Client: The target is the Phage-Barnase-EndoU-ColicinE5/D-RelE like nuclease 2 domain-containing protein: MDTVISVDGVPIRLTEERWFHIVENLDDMAGHYDDVLETVADPDLVLPGYRGSLIAVRNYGRKRYLFAIYRQVSCDDGFVITAYFDSKINRKRAIWKKT

The starting antibody Fv, numbered sequentially along each chain, is: VH: EVQLVQSGAEVKKPGASVKVSCKASGYSFDGYYMYWVRQAPGQGLEWIGEISSSDGETNFNEKFKSRATLTVDTSTSTAYLELSSLRSEDTAVYYCARPHPPSYWGQGTLVTVSS VL: DIQMTQSPSSLSASVGDRVTITCKASQNIIDYLAWFQQKPGKAPKGLIRSADELESGVPSRFSGSGSGTDFTLTISSLQPEDFATYYCQQYYSNVSTFGQGTKVEIK

Predicted structure:
């Protein structure tokens, strides 16, 4: 289990259980554990997600965007829900953007 | 502690402009969006628009797009709303707000437009 | 623009009552809906995001439900400090909109 700090200063955990679920359901995510952590810590955009989640988005070039969906439970705790690659950002209102 | 502190009340004549400031503290201003909302006396909340502190990107309620200007000064962590060609219908309390949860609101700025 | 219609416009209630306020969107907004409380002369205060997620420090007597176009704010046991005006807001589109408000008054 590894923890990174979100744009809001909240520690966000990526648990082995969540990572297993990600790669079990999304074959193309295998090998990208550190990329998920990097995306939460240093995104290009943060979007509002479904059910109070947040979506960190980072551009990995060649029209590959990593989406890391996470939840902030408190100012001191949060966790990654899931992650995936997509070639497009279907823009919902961004709530944070990298300077 | 996050605070949004707005400039003081203004009295303007029709046709004038007003510029309301909103100084942020207690968080890293860069990256976050700032909303502007107004409320006419006895009326509901009306969303004016938003601005990105990172690149100045804006989205507006179409009603205000031709008369409203949103700006930021990241060196002072301050957002500005300027509304031109004022009419009596623009009399309202103007709020800035950071929408990113948890939400934070400024104390409001009363702008009165009267002849 | 997405129209947000609240019902009722006002209501009278007693301390201890269960209060229900509804909000209807003119199109599907999934769960991108927030509820705010506002007392006279004060800025709005955030209560709920994502239709059913309480903001920090909000009492558990407040709850939200719904998705798509139909949303509900419930106060399970009204307290004296809950007499206020309540607004829903959609943040699904780049142009956000509020409902017209619901005033909750003491009976």
């Amino acid at each position: 289990m590894d923890t990174v700090i979100s744009v809001d200063g909240v520690p966000i955990r990526l648990t082995e259980e969540r990572w297993f679920h990600i790669v079990e359901n999304l074959d193309d995510m295998a090998g990208h554990y550190d990329d998920v952590l990097e995306t939460v810590a240093d995104p290009d955009l943060v979007l509002p997600g479904y059910r109070g989640s947040l979506i960190a988005v980072r551009n990995y070039g060649r029209k590959r965007y990593l989406f890391a969906i996470y939840r902030q439970v408190s100012c001191d705790d949060g966790f990654v829900i899931t992650a995936y690659f997509d070639s497009k950002i279907n823009r919902k209102r961004a709530i944070w953007k990298k300077t | 502690e996050v605070q949004l502190v707005q400039s003081g009340a203004e009295v303007k004549k029709p046709g004038a402009s007003v510029k309301v400031s909103c100084k942020a503290s207690g968080y890293s201003f860069d990256g976050y969006y700032m909303y502007w909302v107004r409320q006419a006396p006895g009326q509901g909340l009306e969303w004016i628009g938003e601005i990105s502190s990172s690149d100045g990107e804006t989205n507006f309620n179409e009603k205000f797009k031709s008369r409203a200007t949103l700006t930021v000064d990241t060196s002072t962590s301050t957002a500005y709303l300027e509304l031109s060609s004022l009419r009596s219908e623009d009399t309202a309390v103007y709020y800035c707000a950071r929408p990113h949860p948890p939400s934070y609101w400024g104390q409001g700025t009363l702008v009165t437009v009267s002849s | 623009d997405i129209q947000m219609t609240q019902s009722p416009s006002s209501l009278s209630a007693s301390v201890g009552d269960r209060v229900t306020i509804t909000c209807k969107a003119s199109q599907n907004i999934i769960d991108y809906l927030a509820w705010f409380q506002q007392k006279p002369g004060k800025a709005p205060k955030g209560l709920i995001r994502s239709a059913d997620e309480l903001e920090s420090g909000v009492p558990s007597r407040f709850s939200g439900s719904g998705s798509g176009t139909d949303f509900t704010l419930t106060i399970s046991s009204l307290q004296p400090e809950d007499f206020a005006t309540y607004y829903c807001q959609q943040y699904y589109s780049n142009v956000s909109t509020f409902g017209q408000g619901t005033k909750v008054e003491i009976k």

Consultant: All structures and binding effects here are predictions, not measurements.

Client: What does the first step, light-chain I30K, do?

Consultant: It is predicted to be harmless, with no gain, so the starting design remains the parent sequence. Isoleucine rests against target Y50, whereas lysine finds no lasting partner, suggesting that this contact is dispensable.

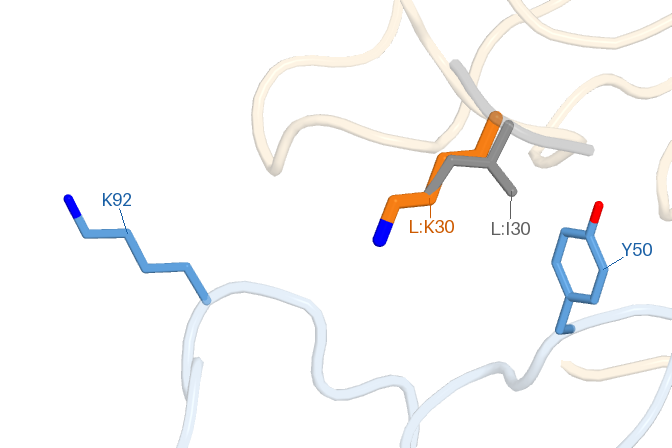
Light-chain I30K near target Y50 and K92, with the old side chain gray, the new one orange and target residues blue. Each close-up shows one of several predicted models, with close polar atoms joined by dashes; some don't hold up in repeat predictions, and the text doesn't count them.

Client: And heavy-chain Y33D?

Consultant: That is expected to be a far weaker binder. Tyrosine lies against target A94 and I95, while the variant cannot be placed reliably. A short, charged side chain probably suits this nonpolar patch poorly.

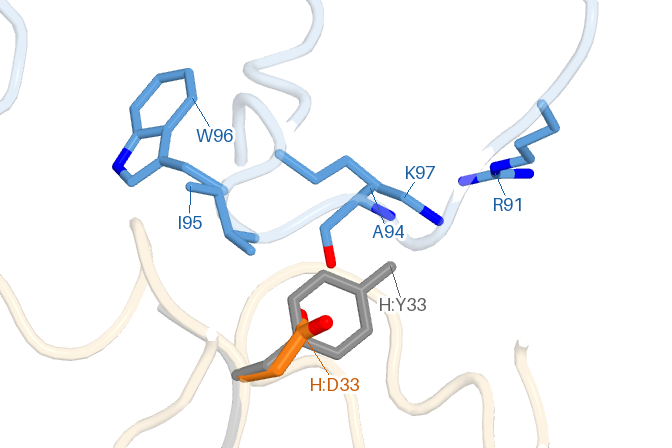
Heavy-chain Y33D, overlaid on the earlier pose, near target A94, I95 and K97.

Client: What about light-chain D31L with S96E?

Consultant: Together they are predicted to be very harmful. Light-chain D31 touches target Y50 and hydrogen-bonds to the R51 backbone, while light-chain S96 grazes target R93. The variant's placement is uncertain, and neither replacement can be blamed alone.

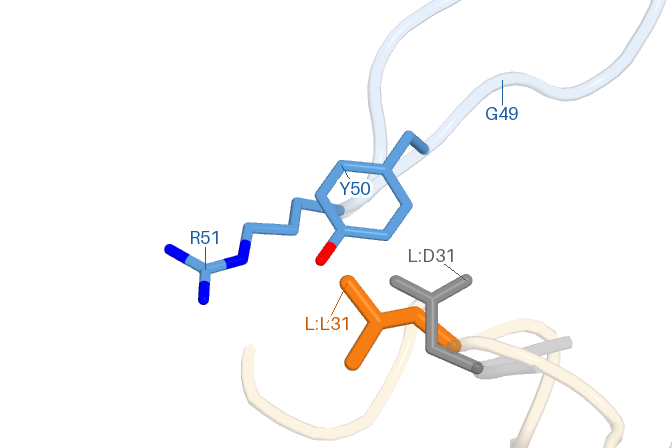
Light-chain D31L near target G49, Y50 and R51.

Client: How does heavy-chain G31L fare?

Consultant: It is predicted to bind much more weakly. Glycine makes a backbone-to-backbone hydrogen bond with target K97, and no dependable arrangement emerges with leucine. Such a close approach may need glycine's small size or flexibility.

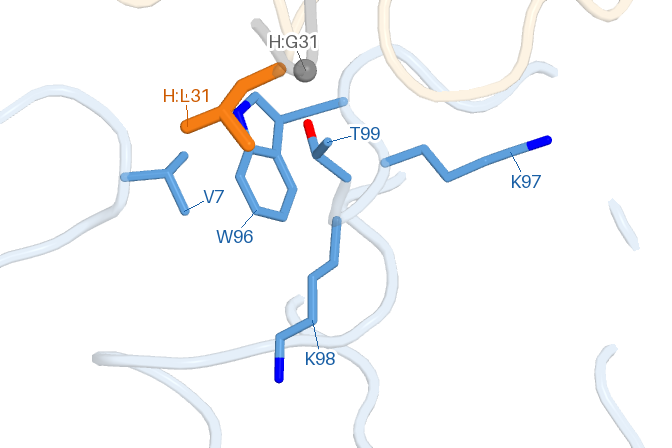
Heavy-chain G31L, overlaid on the earlier pose, near target W96 and K97.

Client: And heavy-chain E50G?

Consultant: This is predicted to bind more tightly and becomes the parent sequence. Glutamate forms a salt bridge with target R93, whereas glycine has no stable contact. Light-chain Y32 gains contact with target Y50 and R93 but loses its hydrogen bond to the P48 backbone. Light-chain Y91 reaches target P48, and light-chain D31 leaves target Y50. Removing the side chain may let the interface settle differently.

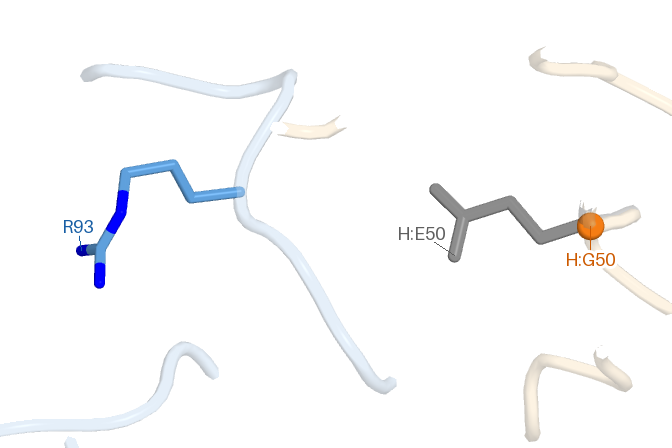
Heavy-chain E50G near target R93.

Client: What happens with light-chain Y32F and S50T?

Consultant: Predicted binding is about the same, so neither is kept. Phenylalanine preserves the ring's contacts with target P48, G49, Y50 and R93. Threonine touches target R51 and G52 but lacks serine's hydrogen bond to the G52 backbone, and some packing elsewhere is lost.

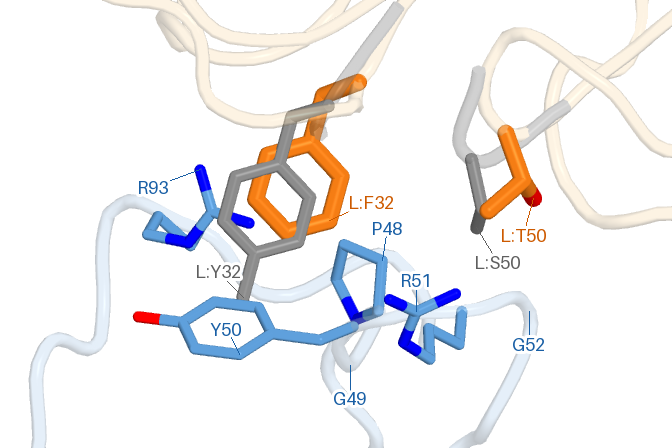
Light-chain Y32F and S50T near target P48, Y50, R51, G52 and R93.

Client: And heavy-chain S54N?

Consultant: It is expected to be a weaker binder. Like serine, asparagine lies against target K97 and T99, and it adds hydrogen bonds to the K97 and K98 backbone. Those contacts do not explain the decline.

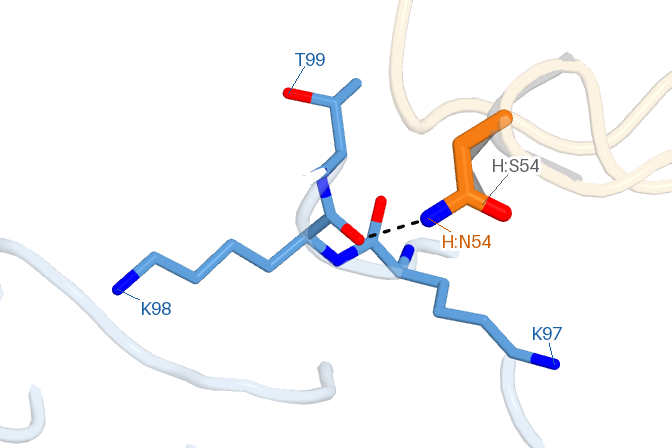
Heavy-chain S54N near target K97, K98 and T99.

Client: What about heavy-chain Y33F with light-chain Y32F?

Consultant: The pair is predicted to be helpful, and both enter the parent sequence. Heavy-chain F33 keeps target A94, I95 and K97 but loses W96, while light-chain F32 retains its ring contacts. Both hydroxyls seem dispensable, though this step cannot show which replacement brings the gain.

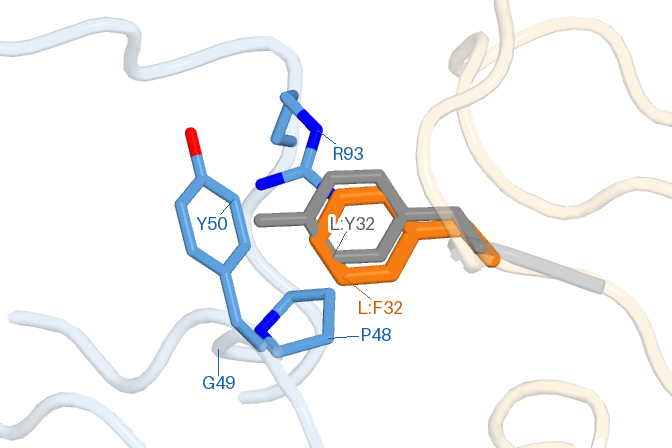
Light-chain Y32F near target P48, G49, Y50 and R93.

Client: Then light-chain F32D?

Consultant: Much weaker binding is predicted, so phenylalanine stays. Its ring covers target P48, G49, Y50 and R93, while the aspartate variant has no trustworthy placement. Losing that broad surface probably outweighs any attraction to the arginine.

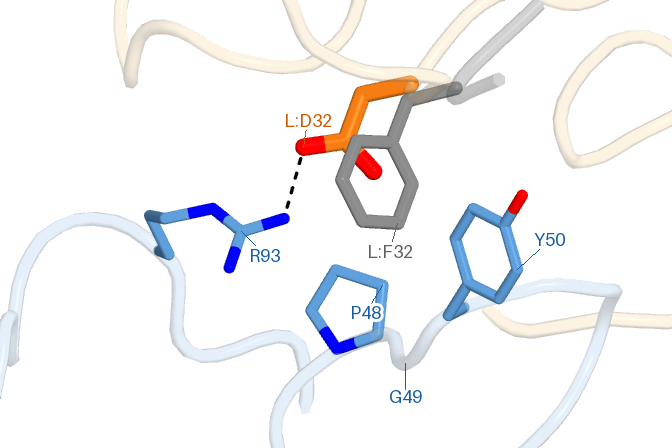
Light-chain F32D near target P48, G49, Y50 and R93.

Client: What does heavy-chain S28P do?

Consultant: It is predicted to be harmless but no help, and is not carried forward. Serine has no persistent contact and proline only brushes target V7, consistent with a peripheral position.

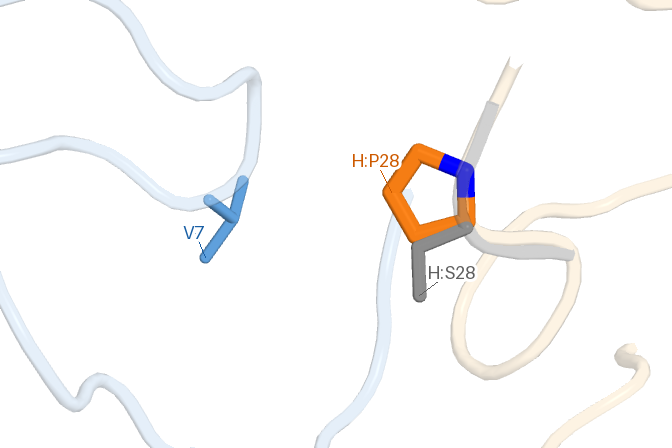
Heavy-chain S28P near target V7.

Client: And heavy-chain D55T?

Consultant: This replacement is predicted to be very harmful. Aspartate forms a salt bridge with target K97, and with threonine the binding arrangement is uncertain. The missing negative charge is a plausible cause.

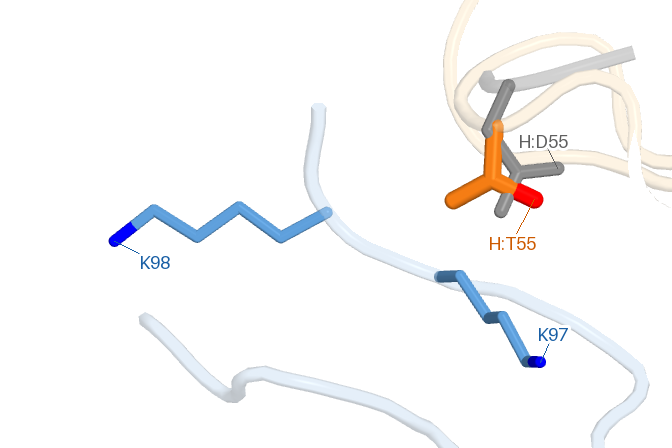
Heavy-chain D55T near target K97 and K98.

Client: How about heavy-chain H100Y?

Consultant: It is expected to be a stronger binder and becomes the parent sequence. In the third heavy-chain binding loop, histidine hydrogen-bonds to target D8 and touches I95. Tyrosine instead lies against target L54 and I95, while light-chain S50 loses contact with target R51. The larger ring may cover the hydrophobic patch better.

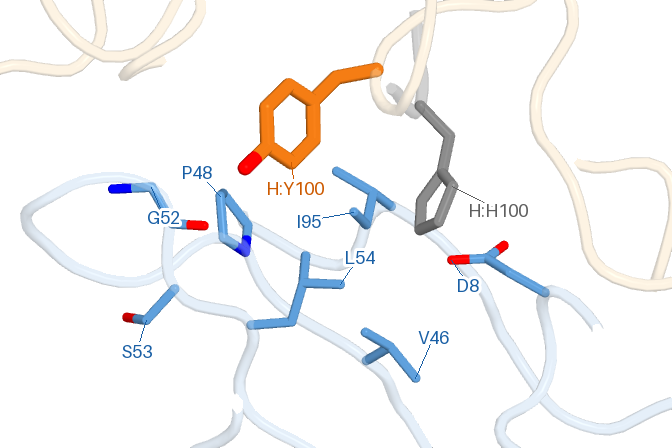
Heavy-chain H100Y near target D8, V46, L54 and I95.

Client: And heavy-chain G31N?

Consultant: That variant is predicted to bind more weakly. Asparagine keeps the backbone bond to target K97, adds another hydrogen bond there and touches W96. However, neighboring heavy-chain Y32 loses its hydrogen bond to the target V7 backbone. As with leucine, a side chain here may disturb the loop.

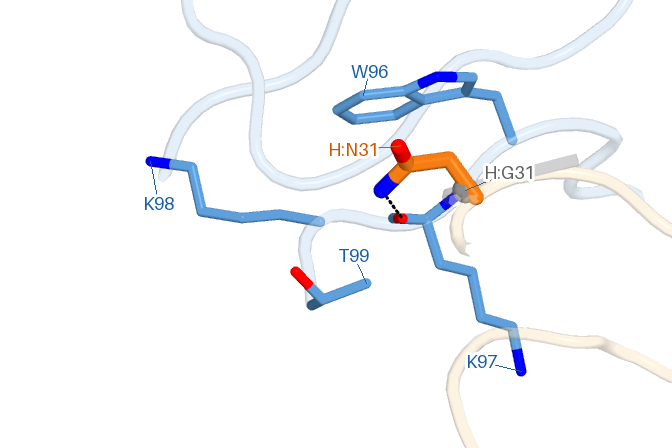
Heavy-chain G31N near target W96 and K97.

Client: What about heavy-chain D55N?

Consultant: A far weaker binder is expected. Asparagine resembles aspartate in shape but cannot form the salt bridge to target K97, and no reliable complex emerges. Together with the threonine result, this points to charge.

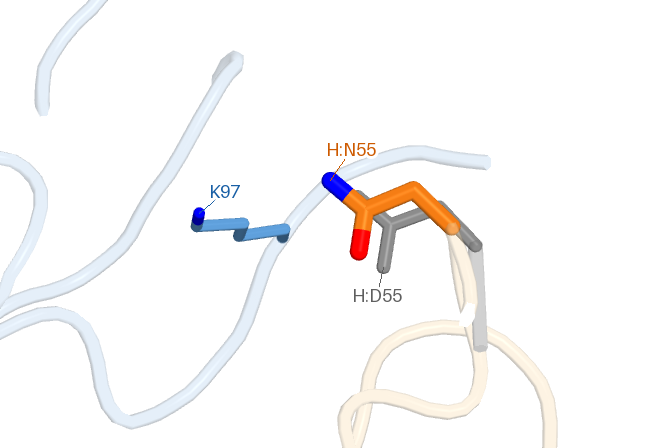
Heavy-chain D55N near target K97.

Client: And light-chain N94I?

Consultant: It is predicted to be harmful, so asparagine stays. Both side chains touch target K92, and light-chain R49 gains a hydrogen bond to the target G52 backbone. The contacts leave this loss unexplained.

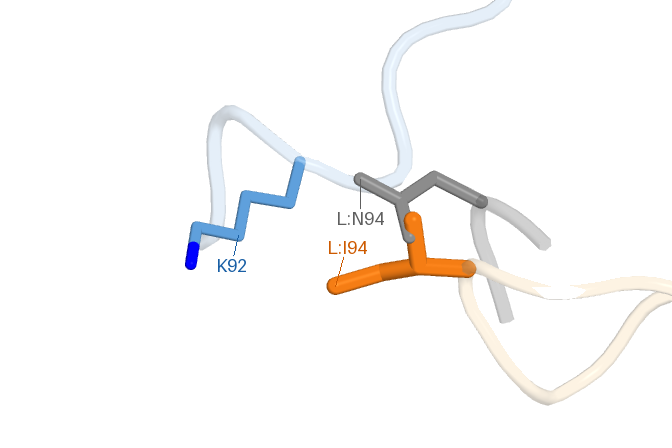
Light-chain N94I near target K92.

Client: How does light-chain E53Y fare?

Consultant: It is predicted to bind more tightly and is kept. Glutamate's salt bridge with target R71 gives way to tyrosine lying against R51, G52 and R71, perhaps because aromatic rings pair well with arginine. Heavy-chain Y100 also reaches target V7 and V46, and light-chain R49 hydrogen-bonds to the target G52 backbone.

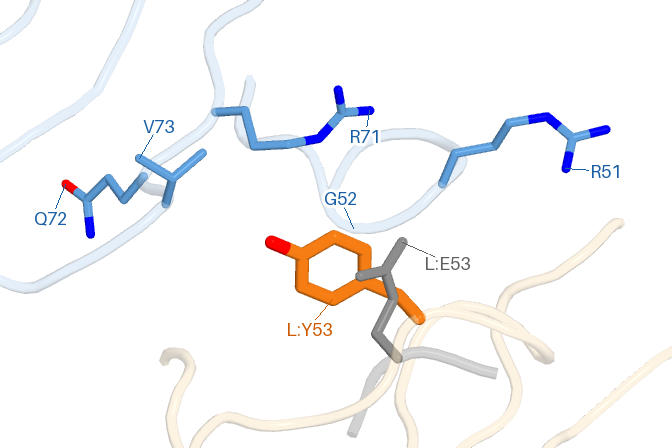
Light-chain E53Y near target R51, G52 and R71.

Client: Which design is best overall?

Consultant: The one combining heavy-chain Y33F, E50G and H100Y with light-chain Y32F and E53Y. It is expected to be a far stronger binder than the start, with a confidently modelled interface. Its sequence is: VH: EVQLVQSGAEVKKPGASVKVSCKASGYSFDGYFMYWVRQAPGQGLEWIGGISSSDGETNFNEKFKSRATLTVDTSTSTAYLELSSLRSEDTAVYYCARPYPPSYWGQGTLVTVSS VL: DIQMTQSPSSLSASVGDRVTITCKASQNIIDFLAWFQQKPGKAPKGLIRSADYLESGVPSRFSGSGSGTDFTLTISSLQPEDFATYYCQQYYSNVSTFGQGTKVEIK

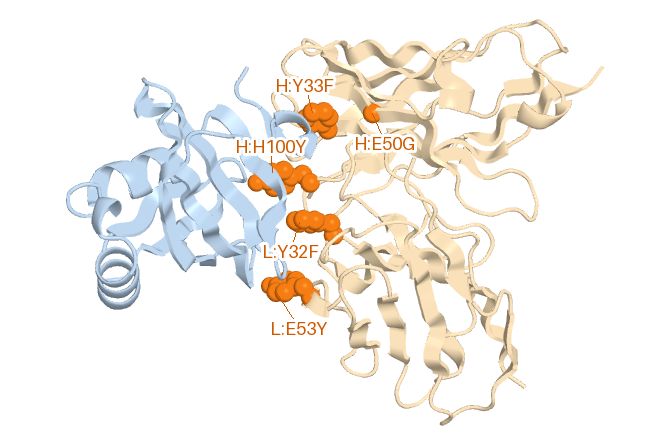
The final complex, with the target pale blue, the binder pale orange and side chains that differ from the start as orange spheres.

Client: What does this target want from a binder?

Consultant: The predictions favor aromatic rings across the interface: heavy-chain F33 against target A94 and I95, heavy-chain Y100 against target L54 and I95, light-chain F32 over target P48 to Y50, and light-chain Y53 beside target R51 and R71. Around target K97, they favor a negative charge at heavy-chain 55, glycine at heavy-chain 31 and serine over asparagine at heavy-chain 54. They also prefer glycine to glutamate at heavy-chain 50, and asparagine to isoleucine at light-chain 94.

They argue against aspartate in place of the rings at heavy-chain 33 or light-chain 32, against enlarging heavy-chain G31, and against neutralizing heavy-chain D55. Each polar contact needs its own judgment, since some salt bridges prove expendable and extra hydrogen bonds need not tighten predicted binding.